# Designing a minibinder for dynein light chain

The target is dynein light chain from Heterotrichida.

Target sequence: MAQIGENKEDLRPFMDARVLWPPDMPDDMLEDAVKIAKEATTTYEIETQGQEVAKFIKQRFDDKWLPYWHVIVGKGFGCHCTHEARRFIYFYIGKHAFMIYKLGF

Starting binder sequence: LREELIERAKRAVDRVAAENPGLVVSTPPIPPDADPGAPIYAPVEAPPGRRRRLSAVVYNRNQVVFIFADGTTVRIRRDDDGRPRAVIEVDADR

The two are predicted to dock like this:
Amino acid sequence: MAQIGENKEDLRPFMDARVLWPPDMPDDMLEDAVKIAKEATTTYEIETQGQEVAKFIKQRFDDKWLPYWHVIVGKGFGCHCTHEARRFIYFYIGKHAFMIYKLGF
Amino acid sequence: LREELIERAKRAVDRVAAENPGLVVSTPPIPPDADPGAPIYAPVEAPPGRRRRLSAVVYNRNQVVFIFADGTTVRIRRDDDGRPRAVIEVDADR
């Protein structure tokens, strides 16, 4: 599996996050993802309350953008994920990665 | 063994995508600075009686986490002896 020590994965700054580019997500939804993730990390201590961070983001997305969203938070992880088109994003705030995607059926 | 589990999970995810038109697959790579001791967090839901379909496999050096479409997670990690152990995470107390 490929690993990259530099920006070969095309991470681009966006609202103080580093977004894996190109996102598979509409612009307004992407803005919400980053904004809500930032709000979650100021509300909870991510180092000890990561489950609450993930739940906060999911609940806000399910409420606004319709279920069923999945949110994974960690200090870096690989994944292989199926999702609805235009409903996937992976970004970093600091050392923490956030993966948000929709699959509801 | 762990690599075999990840590859089997990837095939299961691909199967879900192939069986359901309109779905796509994304595969972010594991970063080189991943902390193998760091937890991977996902919310747990108690979805109504749907068949469990694997939506994603998520992994770092020490664990593999299966994420199902209904929100169920199954976590495989090594214990102190280096042996794989499965921890099934269920919804809040029922």

All structures, and all verdicts on whether a substitution strengthens, weakens or maintains binding, are computed rather than measured.

## The second strand and its neighboring loops

The first candidate is Ala34Trp + Ala42Ser + Arg50Tyr. In the starting binder, loop residue Ala34 rests against target Gly76, the backbone of second-strand Ala42 hydrogen-bonds to target Gln51, and loop residue Arg50 has no lasting target contact. The combination is predicted to be neutral, so the start remains the running best. Trp34 only grazes target Gly78, Ser42 brushes target Gln51, Ala54, Val71 and Ile72, and Tyr50 finds no partner. The added rings probably bury too little surface to matter.

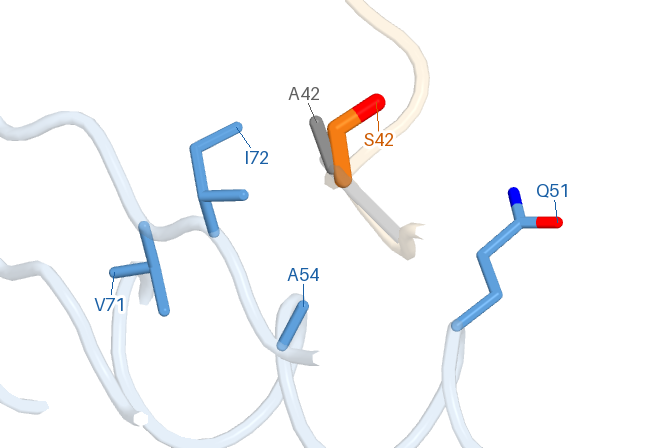
Ala42Ser, with the old side chain in gray, the new one in orange, and target Gln51, Ala54, Val71 and Ile72 in blue. Here and below, any dashes link polar atoms that lie close in one sampled model; some don't hold up in repeat predictions, and the text doesn't count them.

Tyr41Gln changes a second-strand residue that lies against target Gly50, Gln51 and Val73 and pairs its backbone with that of Val73. It is predicted to be harmless but is not kept. Glutamine preserves all these contacts, which suggests that the aromatic ring is dispensable here.

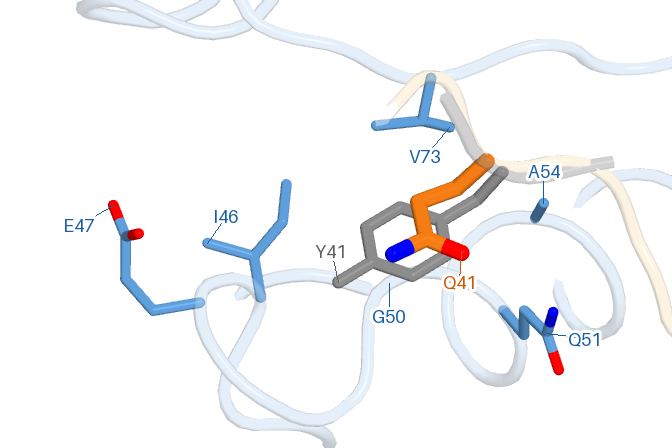
Tyr41Gln beside target Gly50, Gln51, Ala54 and Val73.

Ile40Met alters the preceding loop residue, which lightly touches target Ile72, Val73 and Phe77. Predicted binding is about the same, and isoleucine stays. The flexible methionine settles more fully against target Phe77, apparently to little effect.

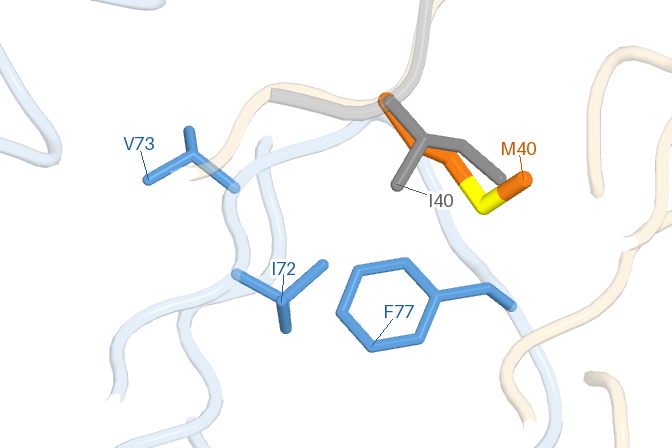
Ile40Met with target Ile72, Val73 and Phe77.

## The first strand and its flanking loops

Val24Glu falls in the binder's first strand, where valine touches target His83 and Ala85 and its backbone hydrogen-bonds to target Thr82 and His83. This candidate is predicted to bind more tightly and becomes the running best. Glu24 keeps the backbone bonds and the Ala85 contact, but brings a negative charge close to target Asp24, which is normally unfavorable. Binder Ile67 now meets target Ile72, but it does so in the earlier, neutral candidates too. The contacts do not explain this gain.

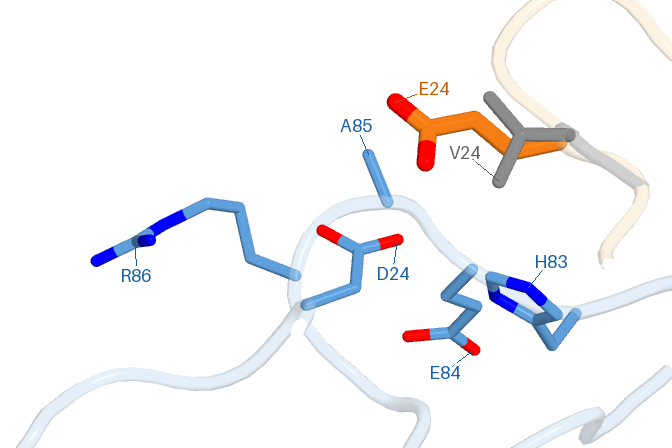
Val24Glu among target Asp24, His83, Glu84, Ala85 and Arg86.

Next comes Glu24Tyr + Thr27Glu + Phe68Tyr. Glu24 lies against target Ala85, Thr27 on the same strand touches and hydrogen-bonds to target His80, and fourth-strand Phe68 skims target His70. The set is expected to hurt and is dropped. Glu27 and Tyr68 reproduce the old contacts, while Tyr24 keeps target His83 and Ala85 but loses the backbone bond to Thr82. Giving up the favorable Glu24 may contribute, though no single substitution can be blamed.

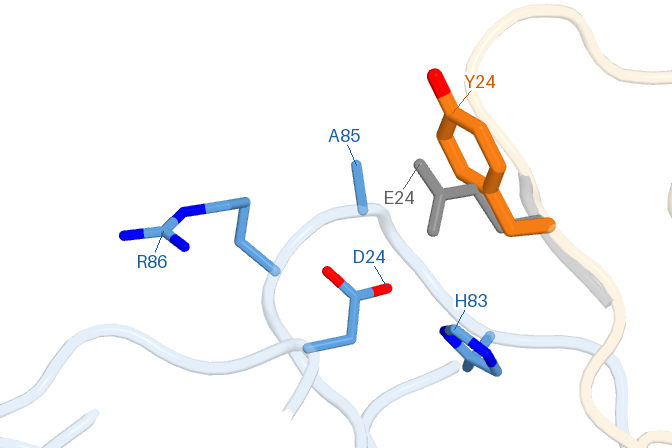
Glu24Tyr near target Asp24, His83, Ala85 and Arg86.

Asn20Asp sits in the loop before the first strand, where asparagine leans on Phe105, the target's terminal residue. The result is a predicted loss, so Asn20 stays. Aspartate holds no lasting target contact, and the backbone bonds from binder Glu24 to target Thr82 and binder Pro28 to target Cys79 disappear, although others form. A charged group may be poorly suited to lying against a phenyl ring, where it would have to shed water.

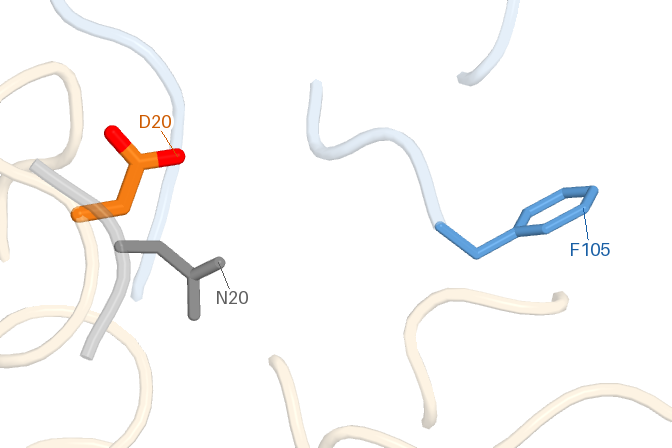
Asn20Asp next to target Phe105.

Asn20Ile + Ile30Thr + Ala34Val changes loop residues that touch target Phe105, Phe77 and Gly76, respectively. Together they are predicted to be neutral, and none is carried forward. Ile20 and Val34 keep their partners, while Thr30 leaves target Phe77 and only brushes Gly78. This fits the idea that binder position 20 accepts uncharged side chains, though opposing effects could be cancelling.

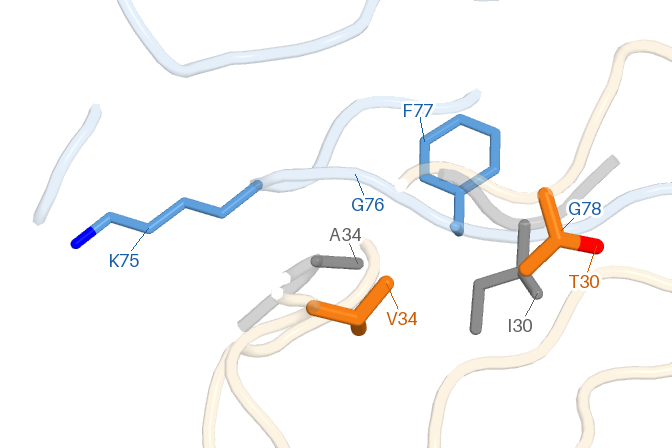
Ala34Val and Ile30Thr along target Lys75, Gly76, Phe77 and Gly78.

## The target's helix and strand edges

Glu45Gln removes the charge from a binder loop residue that forms a salt bridge with Lys58 on a target helix. The change is expected neither to help nor to hurt, and is not adopted. Gln45 makes only glancing contact with that lysine. Surface salt bridges often contribute little because water competes for both charges, which may be the case here.

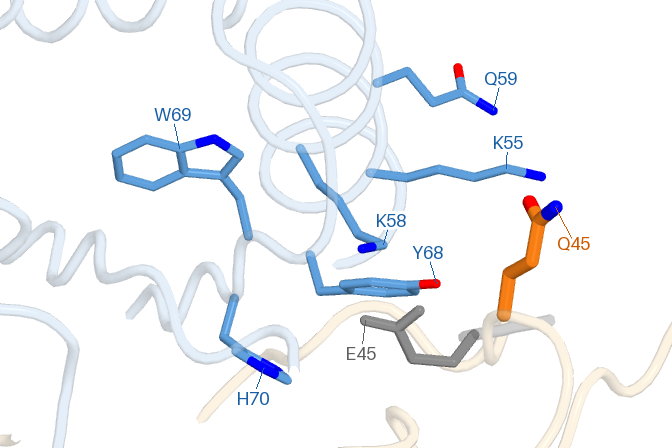
Glu45Gln with target Lys55, Lys58, Tyr68 and His70.

Tyr59His lies in the binder's third strand, where tyrosine covers target Gly78 and Cys79 and pairs with the Gly78 backbone. It is predicted to be deleterious, so tyrosine is retained. His59 keeps its interactions with Gly78 but loses Cys79. The smaller, more polar ring probably covers this stretch of strand less well.

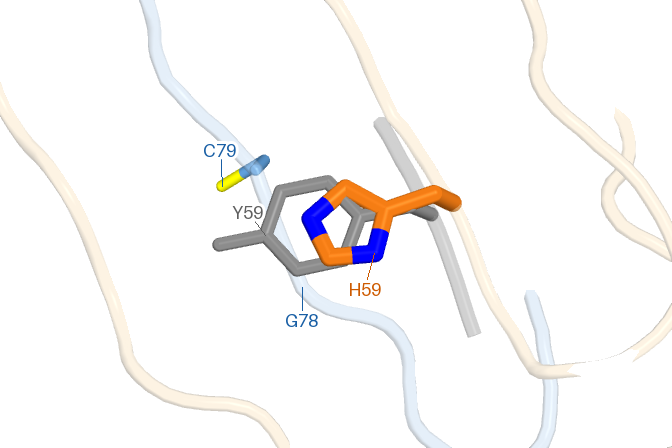
Tyr59His against target Gly78 and Cys79.

Pro43Tyr replaces a second-strand proline that touches target Ala54, Lys55 and Lys58 on the helix and Val71 on a strand. A predicted gain makes this the running best. Tyr43 keeps the helix contacts and forms a backbone hydrogen bond with target Val71. Proline has no amide hydrogen to donate, so the benefit likely comes from better strand pairing and need not depend on the ring.

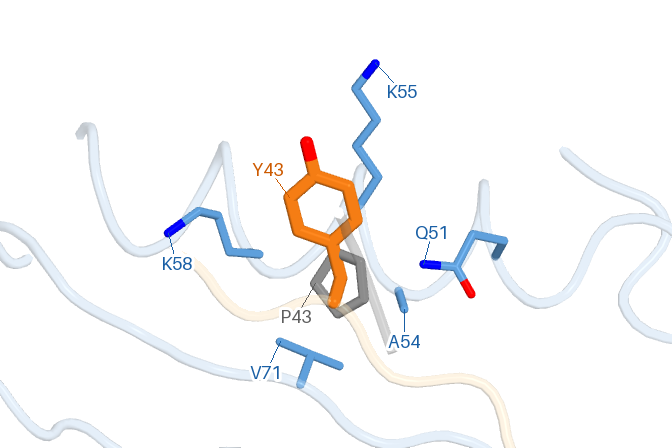
Pro43Tyr facing target Ala54, Lys55, Lys58 and Val71.

Pro28Val replaces a first-strand proline that nestles among target Leu20, Cys79, Phe88 and Tyr90 and pairs with the Cys79 backbone. It is predicted to be helpful and joins the running best. Valine has the same partners, so the contacts alone do not explain the result. Its branched, nonpolar side chain favors strand geometry and may fit this hydrophobic patch better.

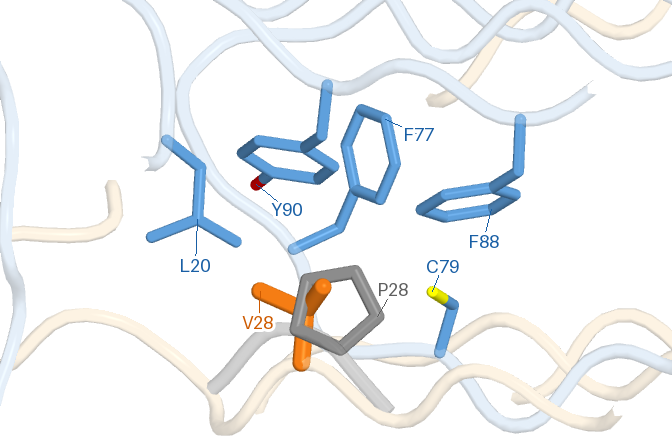
Pro28Val among target Leu20, Cys79, Phe88 and Tyr90.

Glu45Ser shortens the binder glutamate that bridges to target Lys58 and now also lies near the like charge of target Asp62. The substitution is predicted to be harmless, leaving the running best unchanged. Ser45 hydrogen-bonds to Lys58 instead. As with glutamine, the salt bridge appears dispensable.

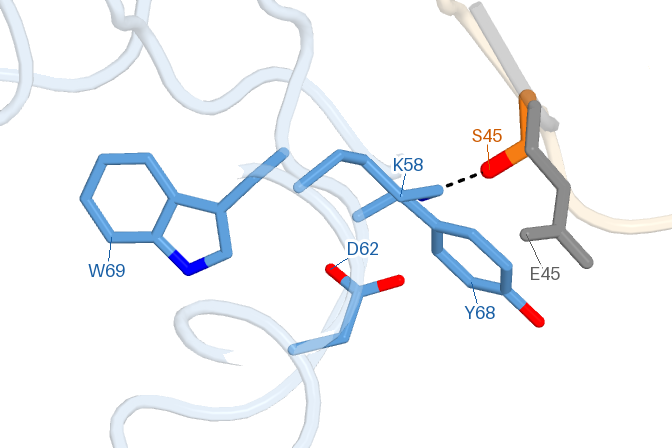
Glu45Ser beside target Lys58, Asp62, Tyr68 and Trp69.

## Around target His70 and the paired strands

Val44Pro changes a binder loop residue that rests on target His70. This candidate is predicted to bind more weakly and is set aside. Pro44 has no lasting target contact, and binder Pro47 loses touch with target Tyr68. Proline's restricted backbone may steer the loop away from the surface.

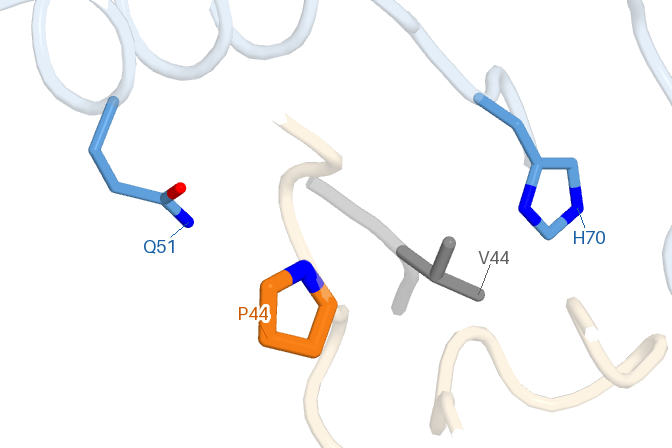
Val44Pro with target Gln51 and His70.

Ser26Thr adds a methyl group to a first-strand residue that pairs with the backbone of target Cys81, hydrogen-bonds to target His83 and touches target Phe88. The predicted effect is neutral, and serine stays. Threonine maintains each interaction, presumably because it offers an equivalent hydroxyl and has room for the methyl.

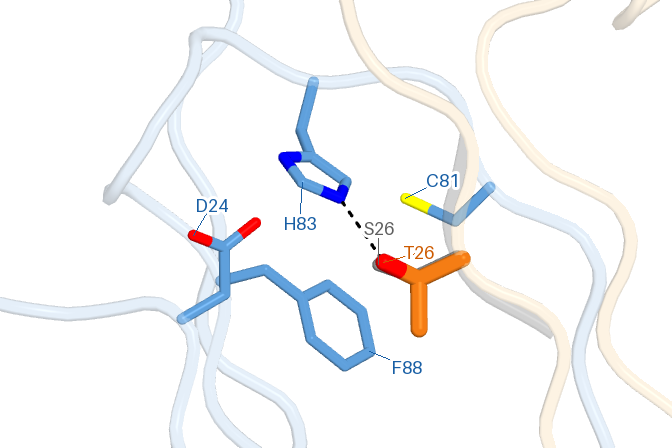
Ser26Thr near target Cys81, His83 and Phe88.

Asn60Gly removes a third-strand side chain that only skims target Gly76. Little change in binding is expected, and the substitution is not kept. Gly60 makes no lasting target contact, but there is probably little to lose here.

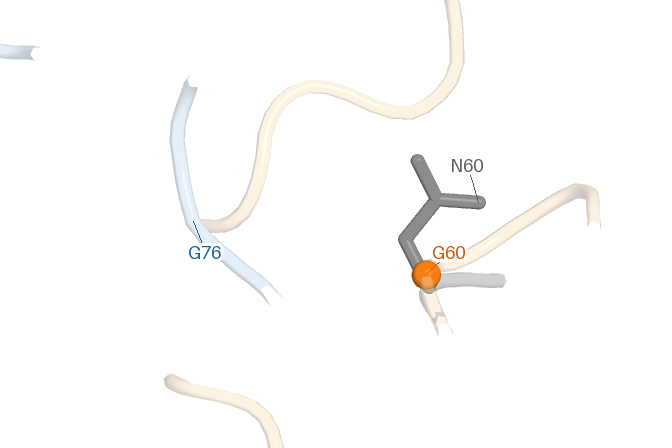
Asn60Gly beside target Gly76.

Ala46Leu enlarges a binder loop residue in faint contact with target Tyr68. It is predicted to be strongly harmful, so alanine remains. Leu46 actually makes fuller contact, with target Tyr68 and His70, so the contacts do not account for the large loss. One possibility is that accommodating its bulk strains the loop. Touching more of the target does not guarantee a better design.

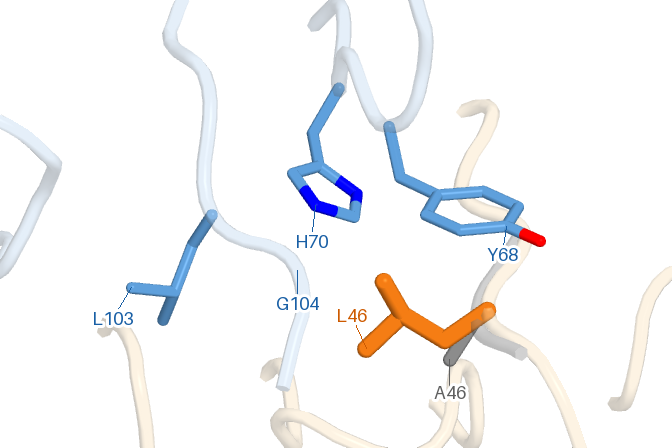
Ala46Leu among target Tyr68, His70, Leu103 and Gly104.

Tyr43Ile + Glu45Ser + Ala56Thr spans the second strand, the following loop and the third strand. Tyr43 lies against target Ala54, Lys55 and Lys58 and pairs with target Val71, Glu45 bridges to target Lys58, and Ala56 touches target Cys81. The combination is predicted to be beneficial and becomes the running best. Ile43 keeps the helix contacts and backbone bond and adds target Gln51. Ser45 hydrogen-bonds to target Lys58 and, through its backbone, to target His70. Thr56 keeps Cys81 while touching and hydrogen-bonding to target Tyr101. Since Glu45Ser alone is predicted to be neutral, the gain probably involves one or both of the other substitutions, but their shares cannot be separated.

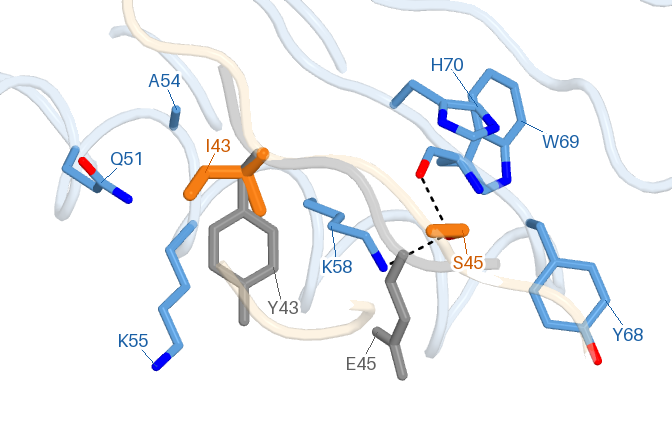
Tyr43Ile and Glu45Ser with target Gln51, Ala54, Lys55, Lys58 and His70.

## The whole interface

The best design overall carries Val24Glu + Pro28Val + Pro43Ile + Glu45Ser + Ala56Thr. It is predicted to bind far more tightly than the start, and its interface is modelled with confidence.

Final binder sequence: LREELIERAKRAVDRVAAENPGLEVSTVPIPPDADPGAPIYAIVSAPPGRRRRLSTVVYNRNQVVFIFADGTTVRIRRDDDGRPRAVIEVDADR

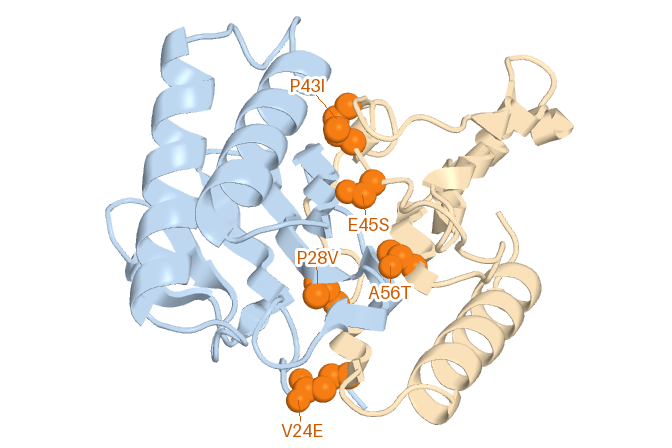
The final complex, with the target in pale blue, the binder in pale orange and the side chains that differ from the start as orange spheres.

The predictions favor a binder that pairs its backbone with the target's strands. Binder positions 24, 26 and 28 pair with target His83, Cys81 and Cys79; positions 55, 57 and 59 with target Thr82, His80 and Gly78; and positions 41 and 43 with target Val73 and Val71.

On this framework, they favor valine over proline at binder position 28, in the hydrophobic patch around target Leu20, Phe88 and Tyr90. At 43 they favor a residue that can donate a backbone hydrogen bond while lying against the target helix, as tyrosine and isoleucine do. A small hydroxyl side chain suits position 26, tyrosine is preferred to histidine at 59, and glutamate is preferred to valine at 24 for reasons that remain unclear. Threonine at 56 reaches target Tyr101, though its support comes only from a combination. Binder position 41 does not appear to need a ring, nor 45 a charge.

The changes to avoid, according to the predictions, also include aspartate at binder position 20 beside target Phe105, proline at 44 beside target His70 and, above all, a bulky residue such as leucine in place of the small alanine at 46.